User: Which surface of this archaeal DUF424 family protein does the antibody Fv cover?

Target: MYLKIHGKDGKKTVAVCDCELLGRVLFGNGMKLDLKKYAGFYKGEKTQDAALIADALLNADSANLVGERCIKIALEKGFASEENVMHIGGVPHLQIYRFSP

Starting Fv: VH: DVQLQESGPSLVKPSQTLSLTCSVTGDLFDFERWSWIRKFPGNRLEYMGFVLVDMMTFYNPSLKSRISITRDTSKNQYYLDLNSVTTEDTATYYCANDGLAYWGQGTLVTVSA VL: DIVLTQSPATLSVTPGNSVSLSCRASQSVSKNLHWYQQKSHESPRLLIKYASEPASGIPSRFSGSGSGTDFTLSINSVETEDFGMYFCQQSRGYQLTFGGGTKLEIK

Computed backbone of the complex, before any changes:
Amino acid sequence: MYLKIHGKDGKKTVAVCDCELLGRVLFGNGMKLDLKKYAGFYKGEKTQDAALIADALLNADSANLVGERCIKIALEKGFASEENVMHIGGVPHLQIYRFSP
Amino acid sequence: DVQLQESGPSLVKPSQTLSLTCSVTGDLFDFERWSWIRKFPGNRLEYMGFVLVDMMTFYNPSLKSRISITRDTSKNQYYLDLNSVTTEDTATYYCANDGLAYWGQGTLVTVSA
Amino acid sequence: DIVLTQSPATLSVTPGNSVSLSCRASQSVSKNLHWYQQKSHESPRLLIKYASEPASGIPSRFSGSGSGTDFTLSINSVETEDFGMYFCQQSRGYQLTFGGGTKLEIK
């Protein structure tokens, strides 16, 4: 899994992606995600450590996750529920938003 | 707080591309869905779609391949392009953040010969 | 598509009285139903999120209830500033939909 932490204006956005998905372009149900052109959002530290991923999510203001492995960690640790997961071409995508406007 | 403002032409000819800009100021959350909504004459609201920080997009199937929503993070702007417009695309266009809690003031776009 | 049906289309009320506005979904949206007010020449204003949670700064006379398919917006002791359009909106999926609206007008 790739883990990347983005900082802007005192806010943290965590990006997590299953490694095999980088370089793909995903389509489905009116949705598009280009992990080839925009791979840089996700491509950070490579890890298999679920505790590291969970710690990053705990301290995040928001998160974007792509892939079954990374999303399973978020669901098992209680950061989101399965109803929040959407699929793009059979690949799960999850956005976690901690602050309500 | 987030403040949004739409800008673009108020008159577009049929078959042309309608292009609008949403300028965002204040607290900018990179994880939010940046949405476009339009209101037709007669008070009907239509959700058009969004772009997300990872450039994931969703487009309402009613707009098919006519719609494109894009983002320029360096300018805190995101854009609506609607191709091949007809008089039925005459509406007030709004940009909004995720959760639709903050809306721009709206811009009336008339499609007329 | 999830269709939201609002009733009545128009509701005439004397200030000081209470009213209830109905929104029905064609399929369950759980608690993913939100309410907006829109006055003439203004942008929509979020009143109630997730069926029953007031948005920030919303007067306590506004309240929401319901789950699944049947939802109600209640306005206790309507004030003259409350007249305008009211819309429900569902967020169960990414294809968000709005109800047709209820016009609240002075009797």

Model: Mainly a set of strands and the neighboring F41 and Y42. CDR-H2 runs along G30 to K32 and reaches H93, while CDR-H1 lies near K8, K11 and S62. Binder residues are marked VH or VL, unmarked ones are the target's, and numbering is sequential along each chain. All structures and binding effects here are computed, and none has been tested experimentally.

User: VH F29 rests against K11, and VH G99 has no steady contact. Does VH F29->Y + VH G99->R send binding up, down or flat?

Model: Up, by prediction, so this becomes the current lead. VH Y29 keeps K11 and adds F99, VH R99 grazes Y97, and VH D30 loses its salt bridge to K8. Broader coverage may help, though neither replacement can be credited alone.

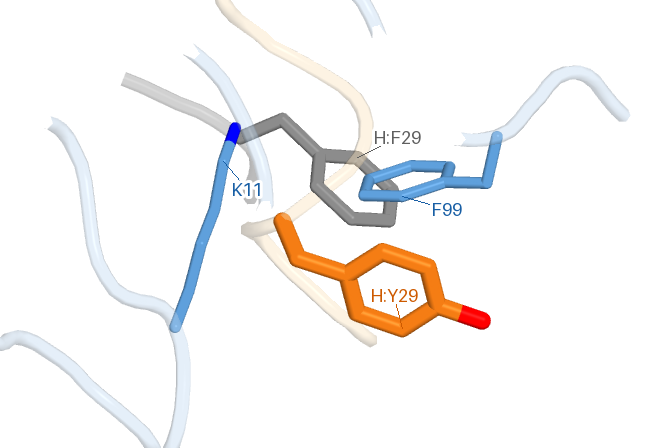
VH F29->Y beside K11 and F99, with the old side chain gray, the new one orange and target residues blue. Each close-up shows one of several predicted models, with close polar atoms joined by dashes; a bond that most other predictions lack is treated as absent in the text.

User: VH D54 packs against F41 and Y42 and hydrogen-bonds to Y42 and H93, while VH R99 brushes Y97. What would you expect from VH D54->E + VH R99->L?

Model: Probably weaker binding. The pose shifts, VH L99 settles against Y97, and VH E54 trades its old partners for Y38. The extra methylene may carry the carboxylate past its hydrogen-bonding position.

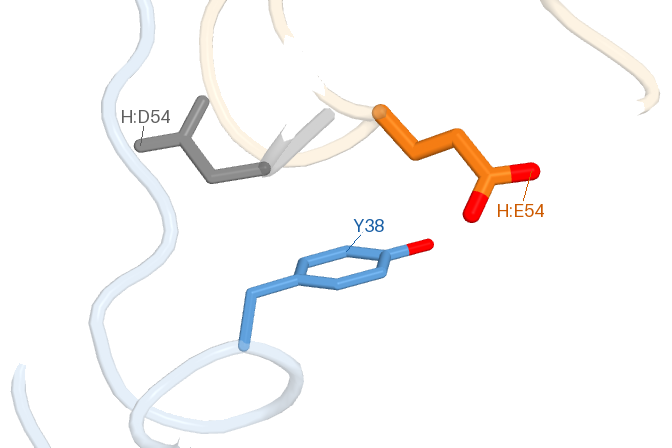
VH D54->E with Y38, the old binder overlaid on the new pose.

User: VH Y59 makes a backbone-to-backbone hydrogen bond with G30. Should I expect VH Y59->H to boost binding?

Model: Yes, a boost is predicted, and this becomes the current lead. The backbone bond stays, VH D30 regains its salt bridge to K8, and VH F31 regains contact with S62 and Q95. The benefit seems indirect, since the histidine adds no contact itself.

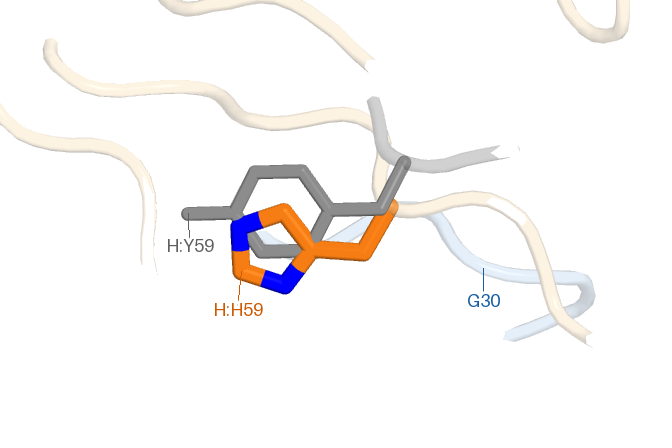
VH Y59->H next to G30.

User: VH M55 lies against Y38. Where does VH M55->G stand relative to the current lead?

Model: Behind it in predicted binding. Glycine only skims K32, L33 and Y38. Removing the side chain likely sacrifices hydrophobic packing on the ring and may loosen the loop.

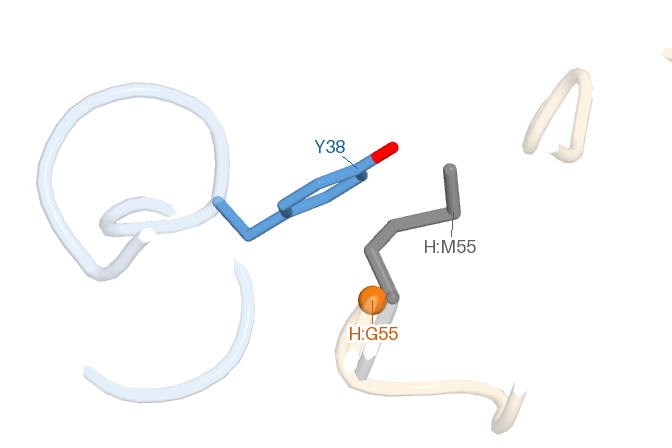
VH M55->G near Y38.

User: VH D54 bonds to Y42 and H93, VH F58 packs against G30, and VH H59 pairs with the G30 backbone. Is VH D54->S + VH F58->N + VH H59->N up, down or flat?

Model: Down, in the prediction, with a shifted pose. VH S54 still touches F41 and Y42 but makes neither hydrogen bond, VH N58 moves to M31, and VH N59 keeps the backbone pairing. Losing the carboxylate is a plausible cause, though losing the aromatic ring could matter too.

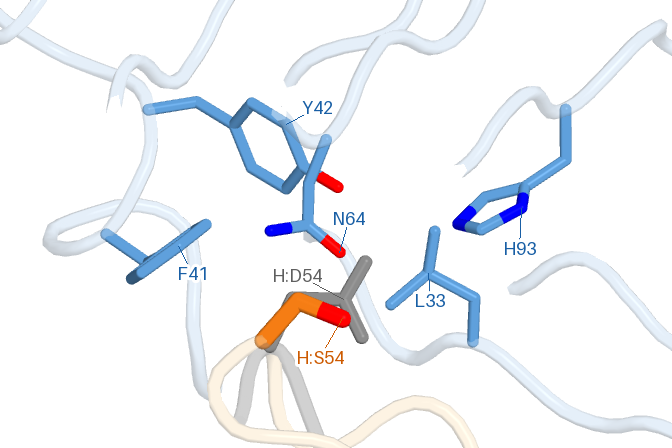
VH D54->S among L33, F41, Y42, N64 and H93.

User: VH L52 sits against Q95, and VH T57 pairs backbones with K32. What might VH L52->H + VH T57->Q do to binding strength?

Model: Probably weaken it. VH Q57 keeps the pairing, and VH H52 hydrogen-bonds to N64, Q95 and Y97. However, the pose moves, VH D30 loses K8, and VH F31 loses S62 and Q95. The new bonds may not repay that disruption.

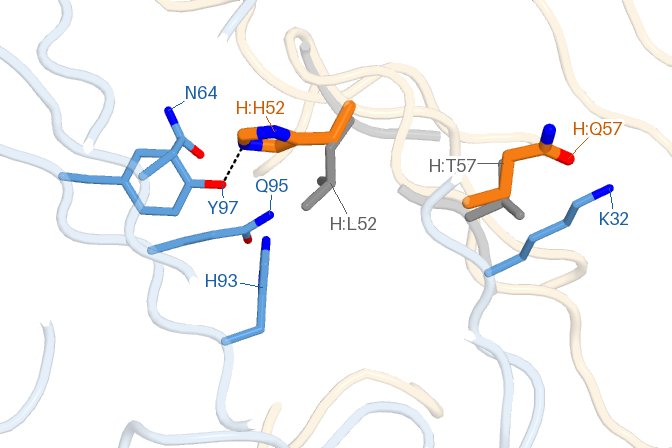
VH L52->H + VH T57->Q with K32, N64, H93, Q95 and Y97.

User: VH F31 contacts S62 and Y97, with a backbone bond to Q95, and VL Y50 touches P101. Will VH F31->W + VL Y50->L boost binding?

Model: No, expect about the same, so the current lead stays. Tryptophan reproduces the phenylalanine's contacts, while VL L50 lets go of P101. Apparently a larger ring fits, and the P101 contact counts for little.

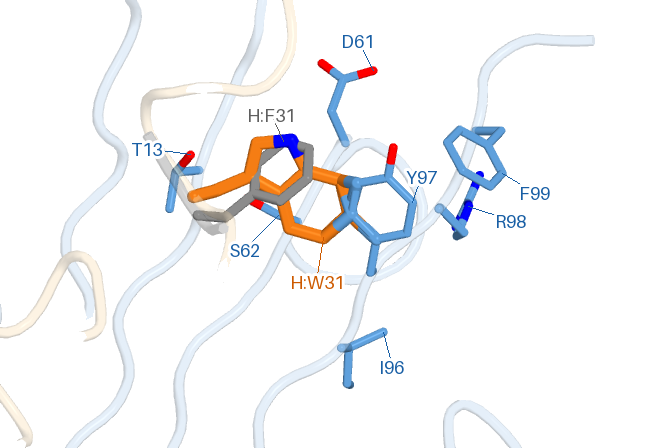
VH F31->W amid T13, D61, S62, I96, Y97, R98 and F99.

User: VL N32 has no steady contact. How does VL N32->R compare with the current lead?

Model: Level in predicted binding, and it is not kept. Arginine only brushes E83 and N84. With no salt bridge forming, its charge probably earns little.

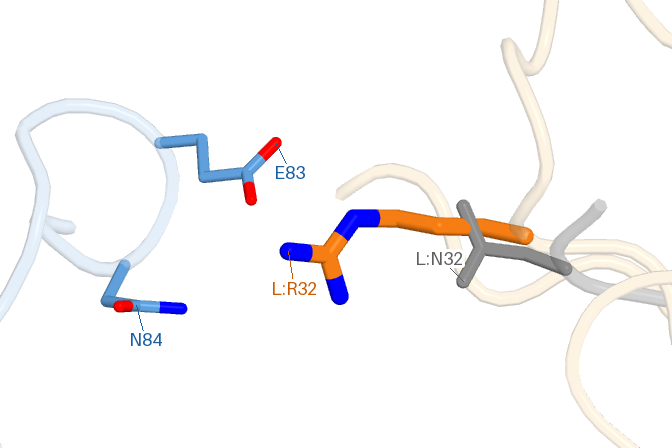
VL N32->R near E83 and N84.

User: VH L52 packs against Q95, and VH F58 against G30. Up, down or flat for VH L52->P + VH F58->L?

Model: Sharply down, by prediction. VH P52 loses contact, VH L58 moves to M31, and the shifted pose takes VH F31 off S62, Q95 and Y97. Proline may distort CDR-H2, but its effect cannot be separated from the leucine's.

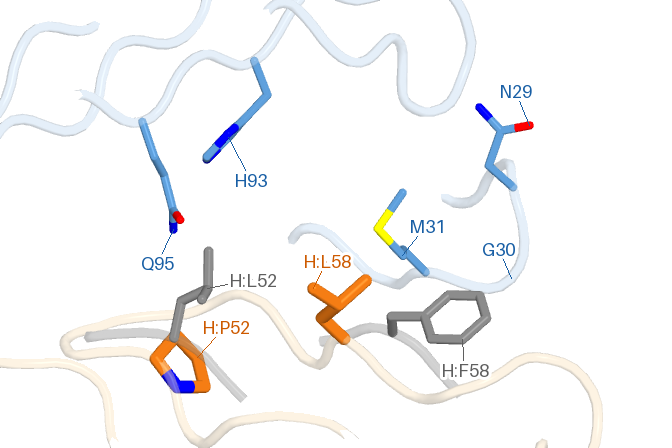
VH L52->P + VH F58->L with N29, G30, M31, H93 and Q95.

User: VH R33 hydrogen-bonds to Q95, while VH A101 and VL Q95 have no steady contacts. What would you expect of VH R33->N + VH A101->S + VL Q95->P?

Model: Probably stronger binding, making this the current lead. VH N33 just grazes Q95 and Y97, and the other two still make no steady contact. Elsewhere, VH M56 gains H93, VL N32 hydrogen-bonds to E83, and VH F31 trades Q95 and Y97 for T13. A smaller residue at VH 33 may let the surfaces settle together, but no replacement is isolated.

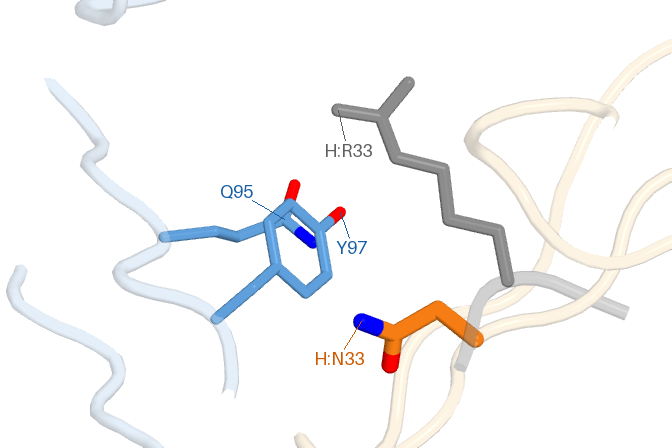
VH R33->N beside Q95 and Y97.

User: VH V53 leans on F41. Should VH V53->N boost binding?

Model: No, expect a steep decline. Asparagine makes no steady contact, the pose shifts, and VH D30 and VH L52 lose K8 and Q95 respectively. A polar amide is likely a poor substitute for valine against that nonpolar ring.

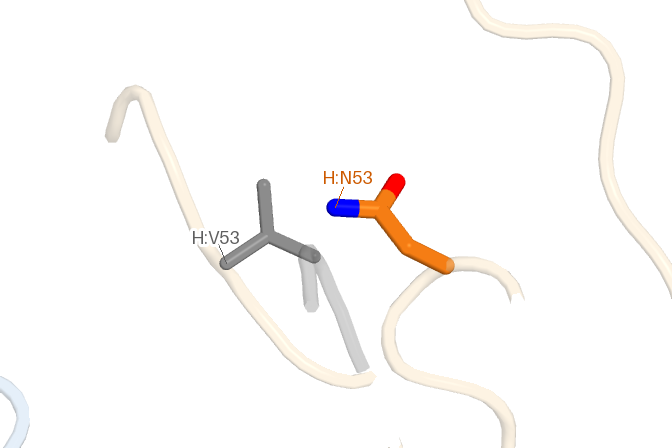
VH V53->N, the old binder overlaid on the new pose, with no target residue close enough to draw.

User: VH N33 lightly touches Q95 and Y97. Where does VH N33->Y stand against the current lead?

Model: Far behind in predicted binding. Tyrosine packs against M86, H93 and Q95 and hydrogen-bonds to H93, yet VH L52 loses Q95 and VH D30 loses K8. The rigid ring may crowd its neighbors in a way that asparagine and flexible arginine do not.

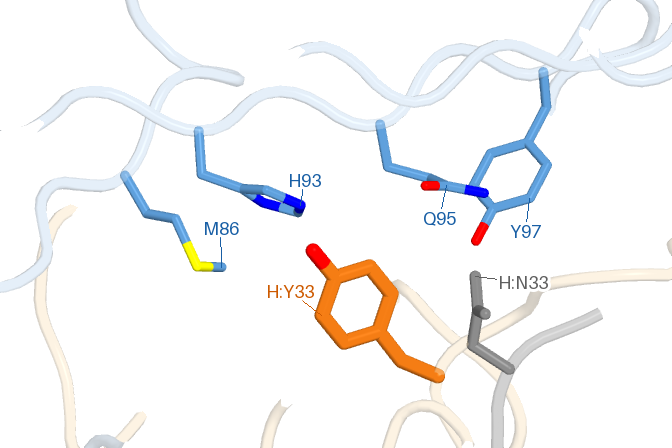
VH N33->Y among M86, H93, Q95 and Y97.

User: VH L28 has no steady contact, VH D54 engages F41, Y42 and H93, and VH T57 pairs with K32. Is VH L28->I + VH D54->Q + VH T57->I up, down or flat?

Model: Down by a large predicted margin. VH I28 grazes K11 and VH I57 keeps the backbone bond, but VH Q54 swaps its partners for Y38, and VH V53 leaves F41. Like glutamate and serine, glutamine fails to reproduce the aspartate's hydrogen bonds, which likely contributes.

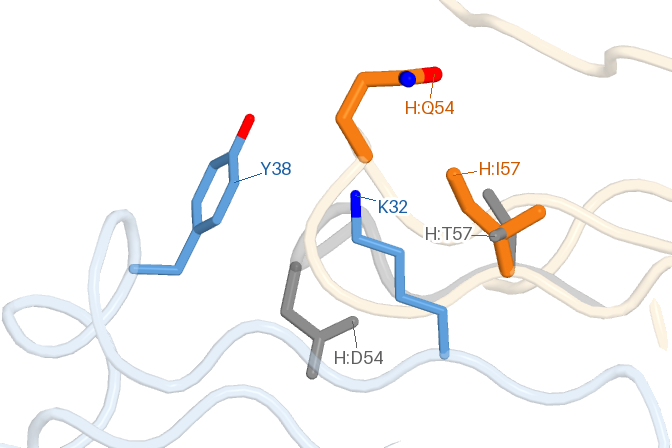
VH D54->Q + VH T57->I with K32 and Y38, the old binder overlaid on the new pose.

User: What would VH L28->V alone do to binding, given that the leucine has no steady contact?

Model: Probably nothing, so the current lead stays. Valine makes no steady contact either, which may explain the tolerance. VH Y29 picks up a hydrogen bond to T13 without evident benefit.

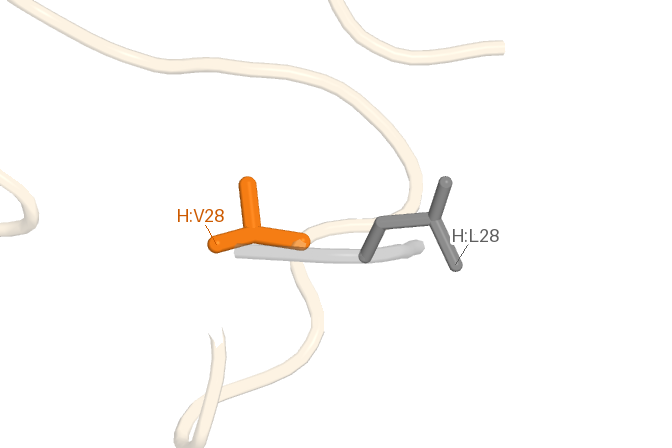
VH L28->V, the old binder overlaid on the new pose, with no target residue within drawing range.

User: VL S30 skims E83. Should I expect a boost from VL S30->Q?

Model: No, expect no real change. Glutamine also only skims E83, so its extra length apparently adds nothing at this edge.

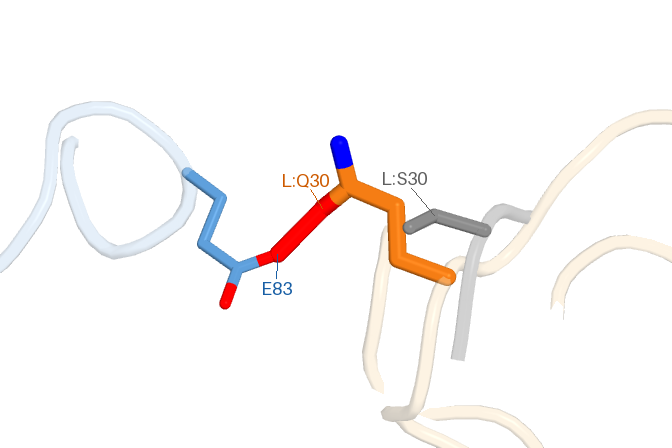
VL S30->Q near E83.

User: Which design comes out best overall?

Model: The one carrying VH F29->Y + VH R33->N + VH Y59->H + VH G99->R + VH A101->S + VL Q95->P. It is predicted to bind far better than the start, with a confidently modeled interface.

Its sequence: VH: DVQLQESGPSLVKPSQTLSLTCSVTGDLYDFENWSWIRKFPGNRLEYMGFVLVDMMTFHNPSLKSRISITRDTSKNQYYLDLNSVTTEDTATYYCANDRLSYWGQGTLVTVSA VL: DIVLTQSPATLSVTPGNSVSLSCRASQSVSKNLHWYQQKSHESPRLLIKYASEPASGIPSRFSGSGSGTDFTLSINSVETEDFGMYFCQQSRGYPLTFGGGTKLEIK

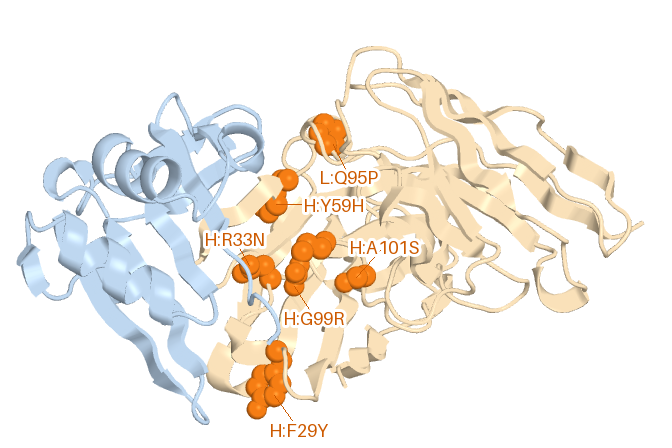
The whole final complex, target pale blue and binder pale orange, with side chains that differ from the start as orange spheres.

User: What does this target want from a binder?

Model: The predictions favor an intact CDR-H2 core: nonpolar VH V53 against F41, VH M55 against Y38, and the short carboxylate of VH D54 bonding to Y42 and H93. VH L52 rests on Q95, VH M56 covers the hydrophobic patch of M31, L33, M86 and I88, and aromatic VH F58 lies over G30 and M31. VH 57 and VH 59 bond through their backbones, which survives side-chain changes, with histidine favored over tyrosine at VH 59.

Around that core, the best model has acidic VH D30 at K8, an aromatic at VH 31, a small polar residue at VH 33, VH D98 bonding to Q95 and Y97, and VL Y94 on M31 and M86.

The predictions argue against asparagine at VH 53, glycine at VH 55 and tyrosine at VH 33. Replacing VH L52, VH D54 or VH F58 also looks unfavorable, though those changes appear only in combinations. Above all, they disfavor gaining local contacts at the cost of established ones.